Shaping a minibinder against a STAS/SEC14 domain protein

The binder covered a surface of mixed character on a STAS/SEC14 domain-containing protein from Burkholderiales. Strands and a neighboring helix formed a hydrophobic patch, with a cluster of charged side chains to one side and a lysine at the rim. Every structure and binding outcome described here came from computation, and none was measured.

Target sequence: MNEQVWVECVGDLIVARMRGTVSAQVLQDCQERVVTLARDSGRERVLYDALEMDPPSVDLTFEQRKLDAALGGLRLRRAIVVPNSRLAYLARLAFGEGEYRVFYSDMVAAVKWLSGSLPGV

Starting binder sequence: MASREELREIIEEARRRLRALRGSRAAGDPRDRARIYLILLLQVAAERGLMDELEEFLRREWRKVR

Folding the sequences together gives this model.
């Protein structure tokens, strides 16, 4: 990963931070890293931090949807933090199934929701 | 009020965890470091059942910085 994407475990969360313009290849690499960390560590909670991300194209948004659908048997609770309503709309296109929630510039609410004692399903 | 000492303890534990993270220690981007610190504060508060107290403190202080 380069400066555009940073993926790391922070406590019991997998944090994927996106900044600037993100290509389809970088997005694929990010998702592969998230999946690898989830499988290797047993973490089930992911924070996608898109606060500094440039607006992606609709085509890139659907690429993320395909990557998210390919999670298969992994049950990941995903919080997506976005800076505005346009990126919120695109995030809802990008994450269609399973447990996810979009937060407007509200990192506190996102981490609070991820930290809840609700295993989800 | 009753949470002042508890907030200090949360802050100190979050700072300890931040120092223990190899990828974010001395060479990390200050914006990434600040974001990781916020996440760690929230995690420590959640573990201690003090999330409401920390959230109120951050809403007051964090809004001024954002």
């Amino acid at each position: 990963m380069n400066e555009q994407v940073w993926v790391e475990c922070v406590g019991d969360l997998i944090v994927a931070r996106m900044r600037g313009t993100v290509s389809a290849q970088v997005l694929q690499d990010c998702q592969e890293r998230v999946v690898t960390l989830a499988r290797d560590s047993g973490r089930e909670r992911v924070l996608y931090d898109a606060l500094e991300m440039d607006p992606p194209s609709v085509d890139l948004t659907f690429e993320q949807r395909k990557l998210d659908a390919a999670l298969g048997g992994l049950r990941l609770r995903r919080a997506i933090v976005v800076p505005n309503s346009r990126l919120a709309y695109l995030a809802r296109l990008a994450f269609g199934e399973g447990e996810y929630r979009v937060f407007y510039s509200d990192m506190v609410a996102a981490v609070k929701w991820l930290s809840g004692s609700l295993p989800g399903v | 009020m009753a949470s002042r000492e508890e907030l200090r303890e949360i802050i100190e534990e979050a700072r300890r965890r931040l120092r223990a993270l190899r990828g974010s220690r001395a060479a990390g981007d200050p914006r990434d470091r600040a974001r990781i610190y916020l996440i760690l504060l929230l995690q420590v508060a959640a573990e201690r059942g003090l999330m409401d107290e920390l959230e109120e403190f951050l809403r007051r202080e964090w809004r001024k910085v954002r």

The starting minibinder, 66 residues long, laid its second helix across this surface. Its Ile36, Ile39, Leu40 and Leu42 covered the patch around target Val10, Val108 and Val111, while its Arg31, Asp32 and Arg35 met the cluster of target Arg17, Arg19, Asp49 and Glu52. Its third helix reached target Lys112. Each variant was made by mutating the baseline, the best design up to that point, and was compared with it.

The first variant combined Ile36→Val in helix 2 with Met51→Phe in helix 3, and was predicted to bind more strongly than the start. Val36 kept the isoleucine's contacts with target Trp6 and Val10. Phe51 lay against target Lys112, as the methionine had, and also reached Val108. The ring may have covered the hydrophobic patch more fully, though neither mutation was tested alone. This became the baseline.

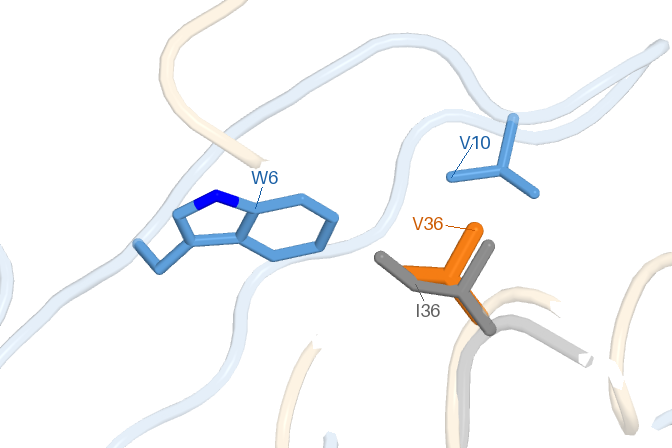
Ile36→Val beside target Trp6 and Val10, with the old side chain in gray, the new one in orange and target residues in blue. Only one of the repeated predictions is pictured each time, with dashes for its possible hydrogen bonds; the text follows the consensus of the predictions, so the two can differ.

In the computational screen, Gln43→Ile in helix 2 with Phe51→Asp was predicted to weaken binding greatly. Gln43 had formed a hydrogen bond to the backbone of target Val10. Isoleucine could rest against Val10 and Leu13, but its side chain has no polar group to make that bond. Asp51 lost the ring's contacts with target Val108 and Lys112. Either loss could have mattered, and the pair was discarded.

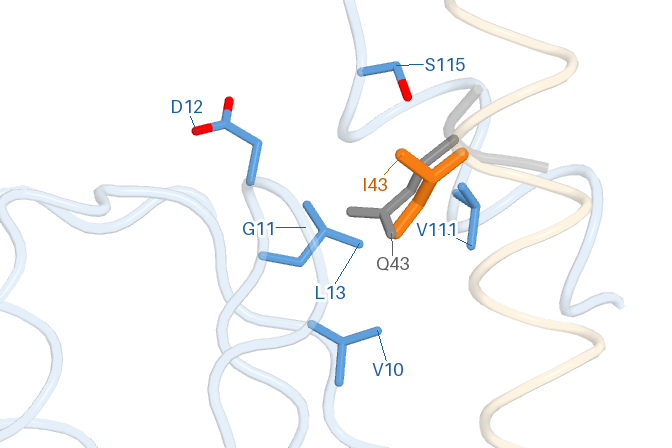
Gln43→Ile with target Val10, Asp12, Leu13 and nearby residues.

For Arg31→Gln, near the start of helix 2, the model indicated impaired binding. The arginine had formed a salt bridge with target Glu52, despite lying close to the like charge of Arg19. Glutamine only grazed target Arg17 and Glu52. Positive charge here seemed to be worth more than the repulsion it cost, and Arg31 stayed.

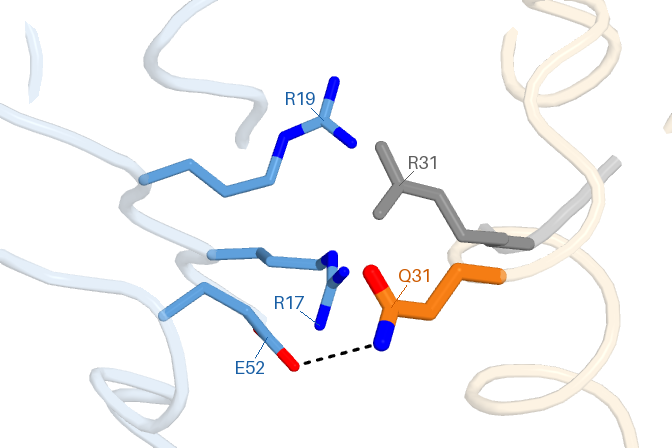
Arg31→Gln with target Arg17, Arg19 and Glu52.

With Arg31→His, predicted binding was lower. Histidine, shorter and mostly uncharged at neutral pH, only brushed target Arg17 and Arg19. The bridge from position 31 to target Glu52 disappeared, as did the one from binder Arg35, which suggested that these charges worked as a network. The baseline was unchanged.

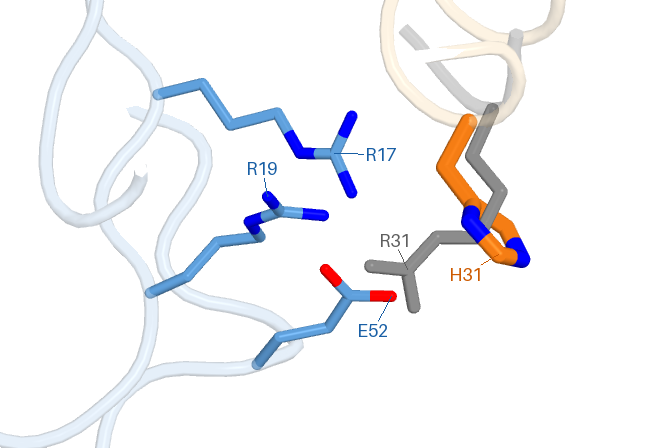
Arg31→His with target Arg17, Arg19 and Glu52.

The Arg25→Pro variant, altered in the loop before helix 2, was expected to bind more tightly than the baseline. Arginine had hardly touched target Asn2, Trp6 and Glu8, whereas proline settled against them, and binder Ala26 gained contact with Glu8. Proline restricts the backbone and may have held the loop in a shape that suited this edge of the site. It was carried forward.

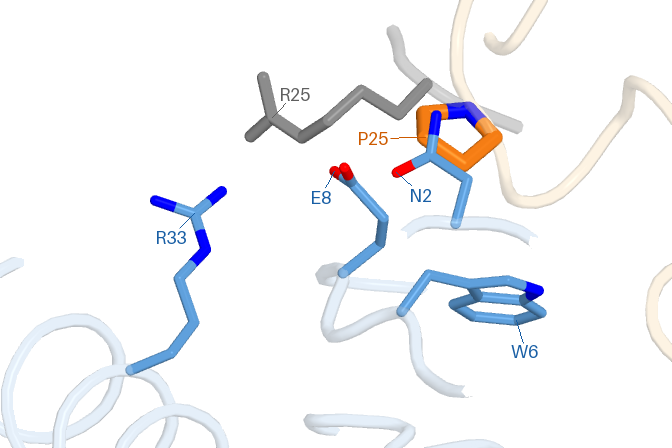
Arg25→Pro with target Asn2, Trp6, Glu8 and Arg33.

Assessed together, Ser24→Gly in the loop and Arg31→Gln, Asp32→Glu and Leu42→Asp in helix 2 fell far below the baseline in predicted binding. The model could not place this binder reliably, so its new contacts were unknown. Ser24 had been peripheral, but Arg31 had paired with target Glu52, Asp32 with Arg17 and Arg19, and Leu42 had covered Val108 and Val111. A carboxylate facing valines was probably costly, though the blame could not be divided. All were dropped.

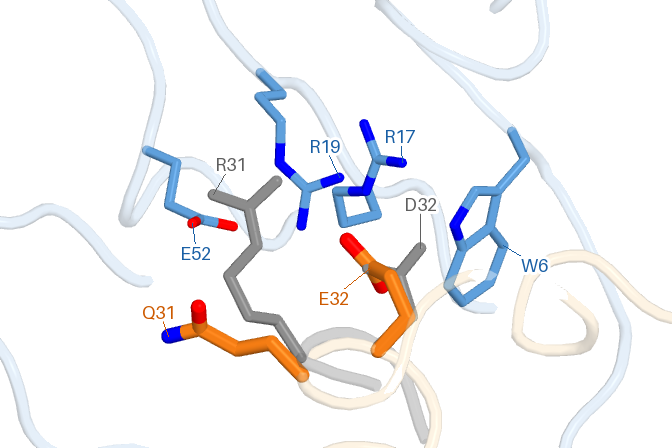
Asp32→Glu and Arg31→Gln, with the variant laid onto the earlier design's pose, near target Trp6, Arg17, Arg19 and Glu52.

Evaluated alone, Leu42→His gave a binder predicted to bind more weakly than the baseline. Leucine had spanned target Val108 and Val111, but histidine held only Val108, and binder Glu55 lost its salt bridge with target Lys112. A flat, polar ring was probably a poor match for the valines. Leucine was retained.

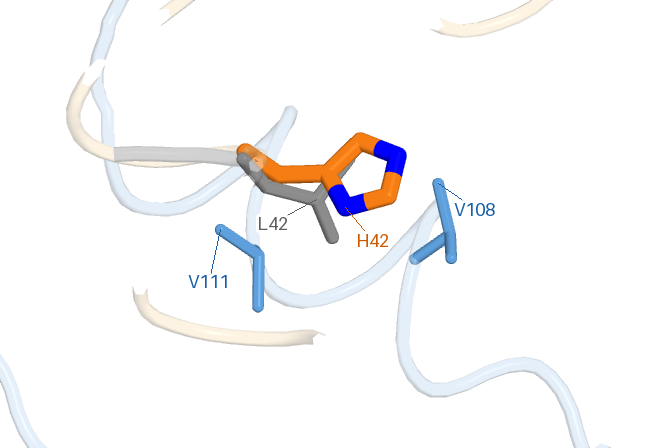
Leu42→His with target Val108 and Val111.

In the screen, Leu21→Met in helix 1, Leu42→Met in helix 2 and Leu58→Phe in helix 3 were together predicted to strengthen binding. Leu21 had only skimmed target Cys9, while Met21 lay against Trp6. Met42 still covered target Val108 and Val111, and Phe58 reached Val108 where leucine had made no lasting contact. The pose also shifted, and binder Gln43 added a hydrogen bond to the backbone of target Asp12. Broader hydrophobic coverage was a plausible cause, and the whole set entered the baseline.

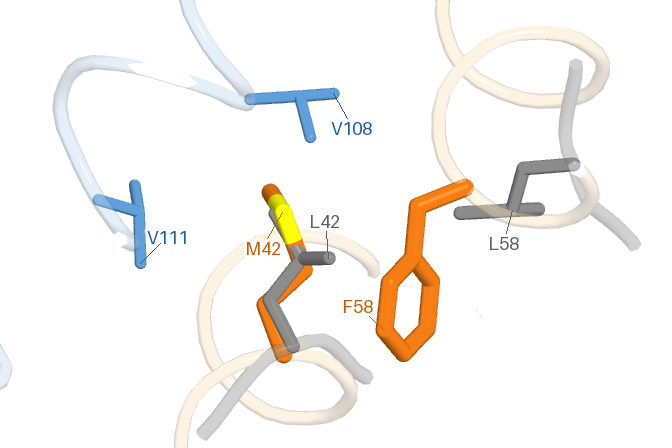
Leu42→Met and Leu58→Phe with target Val108 and Val111.

The model's verdict on Arg35→Lys with Gln43→Arg, both in helix 2, was impaired binding. Lys35 preserved the salt bridge with target Glu52. Arg43 gained a bridge with target Asp12 and a hydrogen bond to Ser115, but gave up the glutamine's bonds to the backbone of Val10 and Asp12 and approached the positive Arg45. The new contacts may not have repaid those costs. Neither mutation was kept.

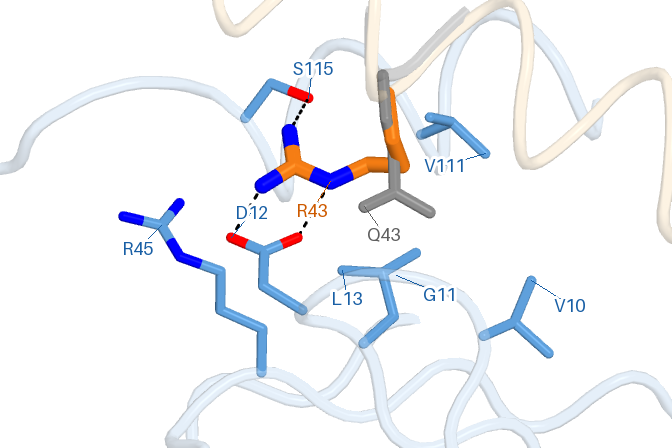
Gln43→Arg with target Val10, Asp12, Arg45, Ser115 and nearby residues.

For Gly23→Ile and Pro25→Val in the loop, with Met42→Thr and Gln43→Phe in helix 2, predicted binding was much lower. The loop positions lost their faint contacts with target Glu8 and Trp6. The short Thr42 kept target Val111 but not Val108. Phe43 lay against target Asp12, Leu13, Val111 and Ser115, yet could not replace the glutamine's hydrogen bonds, which again seemed hard to do without. The baseline stood.

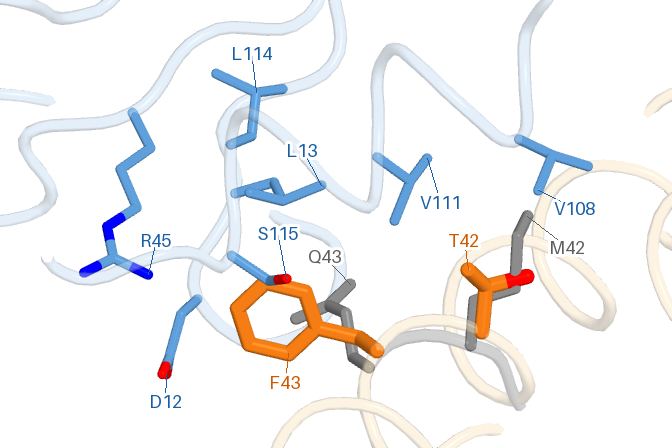
Gln43→Phe and Met42→Thr with target Asp12, Leu13, Val108, Val111, Ser115 and nearby residues.

The Arg31→Lys variant was expected to bind about as well as the baseline. Lysine lost the salt bridge with target Glu52 and made no persistent contact, so the contacts did not explain the result. Beside the glutamine and histidine variants, it suggested that positive charge in this area mattered more than a particular bridge. Arg31 remained in the baseline.

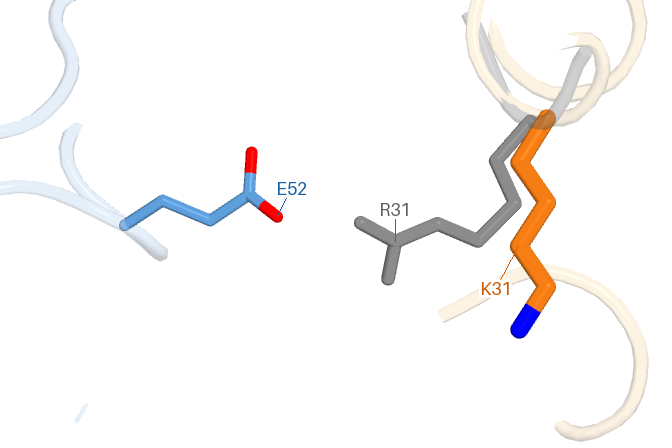
Arg31→Lys with target Glu52.

Assessed as a group, Pro25→Ala in the loop, Asp32→Pro in helix 2 and Glu55→Ile in helix 3 badly underperformed the baseline in the model. Ala25 lost a light touch on target Trp6. Pro32 merely rested on target Arg17, where aspartate had paired with Arg17 and Arg19, and Ile55 traded the bridge with target Lys112 for contact with Val108. Acidic partners thus vanished on both sides of the site, and proline may also have disturbed the helix. The variant was set aside.

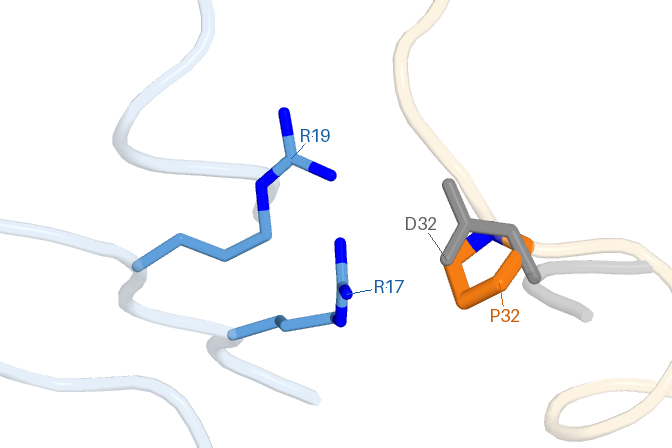
Asp32→Pro with target Arg17 and Arg19.

Evaluated together, Arg31→Lys, Ile39→Thr and Met42→Tyr, all in helix 2, were predicted to bind far more weakly. This time Lys31 kept the bridge with target Glu52. Ile39 had touched target Val10 and Val111, and Met42 had touched Val108 and Val111, but both replacements lost Val111. Since lysine alone had been tolerated, the hydroxyl-bearing side chains on the hydrophobic patch were the likelier culprits. None was adopted.

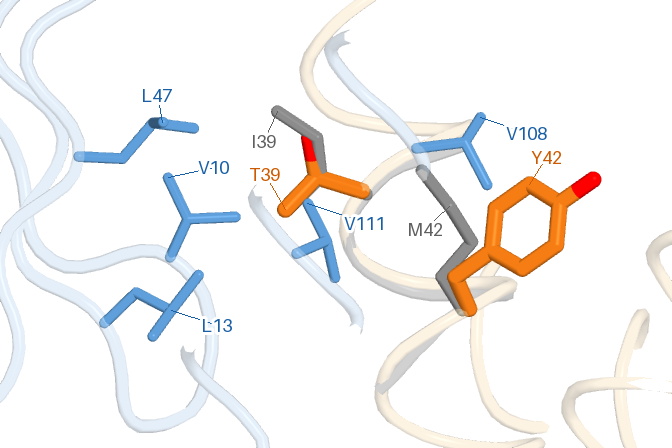
Ile39→Thr and Met42→Tyr with target Val10, Leu13, Leu47, Val108 and Val111.

In the screen, Leu40→Val in helix 2 with Phe51→Glu, Glu55→Phe and Trp62→Met in helix 3 was predicted to weaken binding sharply. The smaller Val40 scarcely reached target Val10, which leucine had covered. Glu51 lost target Val108 and touched Lys112 without forming a salt bridge, while Phe55 gave up its bridge for packing on Val108, Ala109 and Lys112. Met62 kept target Met107 and added Val108. The ring and the acid apparently could not trade places, although the other mutations clouded that reading. The baseline was kept.

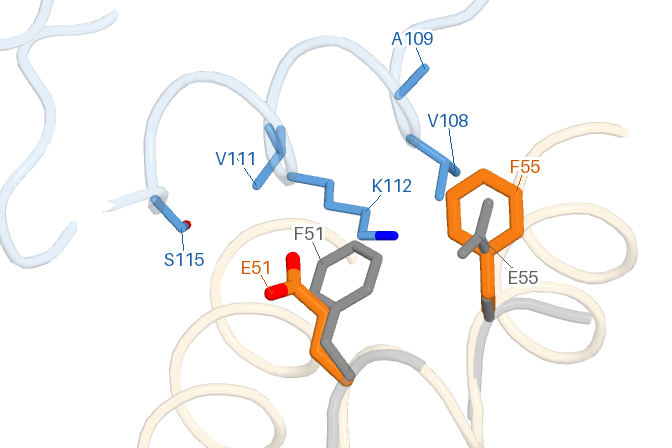
Glu55→Phe and Phe51→Glu with target Val108, Lys112 and nearby residues.

For Val36→Ile and Met42→Ala in helix 2, with Phe58→Leu in helix 3, the model indicated impaired binding. Ile36 touched target Trp6 and Val10 just as valine had, and Leu58 still met Val108. Ala42 kept target Val111 but fell short of Val108. Reduced hydrophobic bulk was a reasonable explanation, though no mutation was isolated, and the set was not carried on.

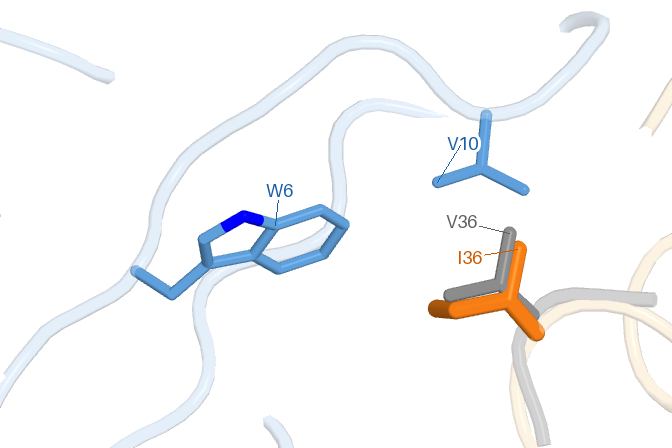
Val36→Ile with target Trp6 and Val10.

For Ala27→Leu in the loop, Arg31→Lys and Leu40→Phe in helix 2, and Arg59→Asn in helix 3, predicted binding was higher. Position 27 had no stable contact before or after, Lys31 kept the bridge with target Glu52, and Phe40 covered Val10 as leucine had. Asn59 gave up a salt bridge with target Asp106 and only grazed Val108. These contacts did not explain the gain, although nearby binder Ala26 picked up target Trp6 and Glu8, and binder Asp29 paired with Arg19. This became the baseline.

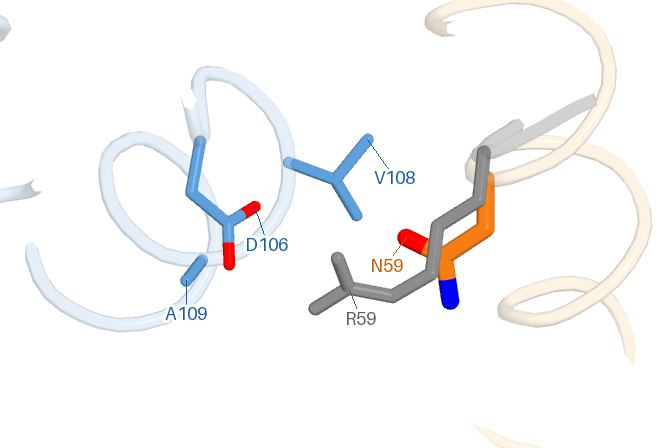
Arg59→Asn with target Asp106, Val108 and Ala109.

The variant with Leu7→Ile in helix 1, Gly28→Arg in the loop and Asn59→Arg in helix 3 was expected to bind about as well as the baseline. Position 7 stayed off the interface. Arg28 bridged to target Glu3, where glycine had made no contact, and Arg59 regained Asp106 and Val108, but binder Trp62 lost its hydrogen bond to the backbone of target Ser105. Salt bridges at the rim are often exposed to water and may have added little. The baseline did not change.

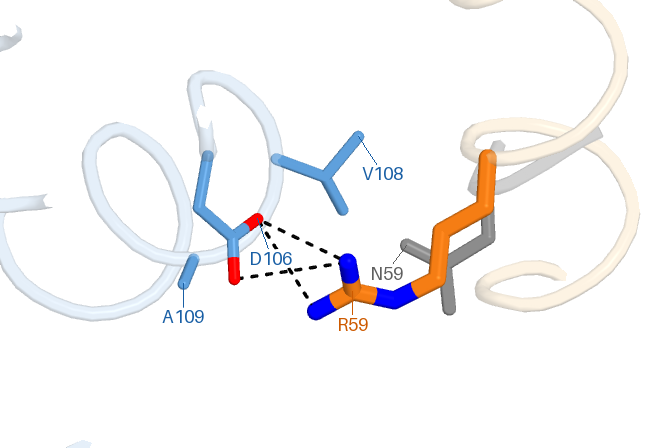
Asn59→Arg with target Asp106, Val108 and Ala109.

The best design overall carried Leu21→Met, Arg25→Pro, Ala27→Leu, Arg31→Lys, Ile36→Val, Leu40→Phe, Leu42→Met, Met51→Phe, Leu58→Phe and Arg59→Asn. It was predicted to bind far better than the start, with a confidently modelled interface.

Final binder sequence: MASREELREIIEEARRRLRAMRGSPALGDPKDRARVYLIFLMQVAAERGLFDELEEFFNREWRKVR

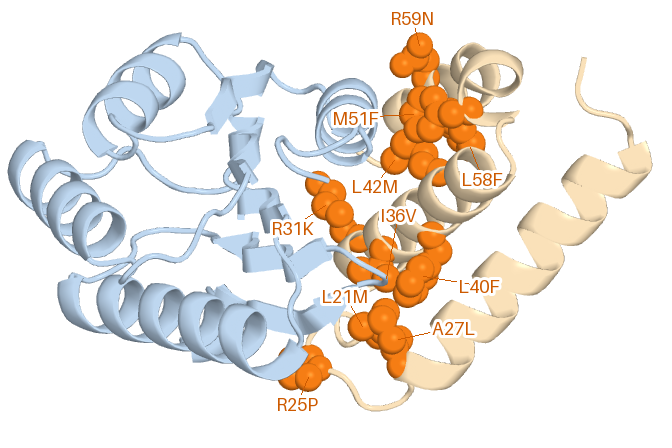
The whole final complex, with the target in pale blue, the binder in pale orange and side chains that differ from the start as orange spheres.

The predictions favored substantial hydrophobic side chains over target Val10, Val108 and Val111, supplied by binder Ile39, Phe40, Met42, Phe51 and Phe58, with Trp62 extending onto target Met107. Around this core they favored complementary charges: lysine or arginine at binder position 31 and Arg35 toward target Glu52, Asp32 toward target Arg17 and Arg19, and Asp52 and Glu55 toward target Lys112. Binder Gln43 supplied hydrogen bonding at target Val10 and Asp12, and proline suited loop position 25 beside target Trp6.

The predictions disfavored neutral side chains at binder position 31 and histidine at 42. Variants also fared worse when they put small or polar residues at 39 or 42, put an acid at 51, removed the acids at 32 and 55, or replaced Gln43, although that evidence came from combined mutations. Extra salt bridges at the rim brought no clear predicted benefit.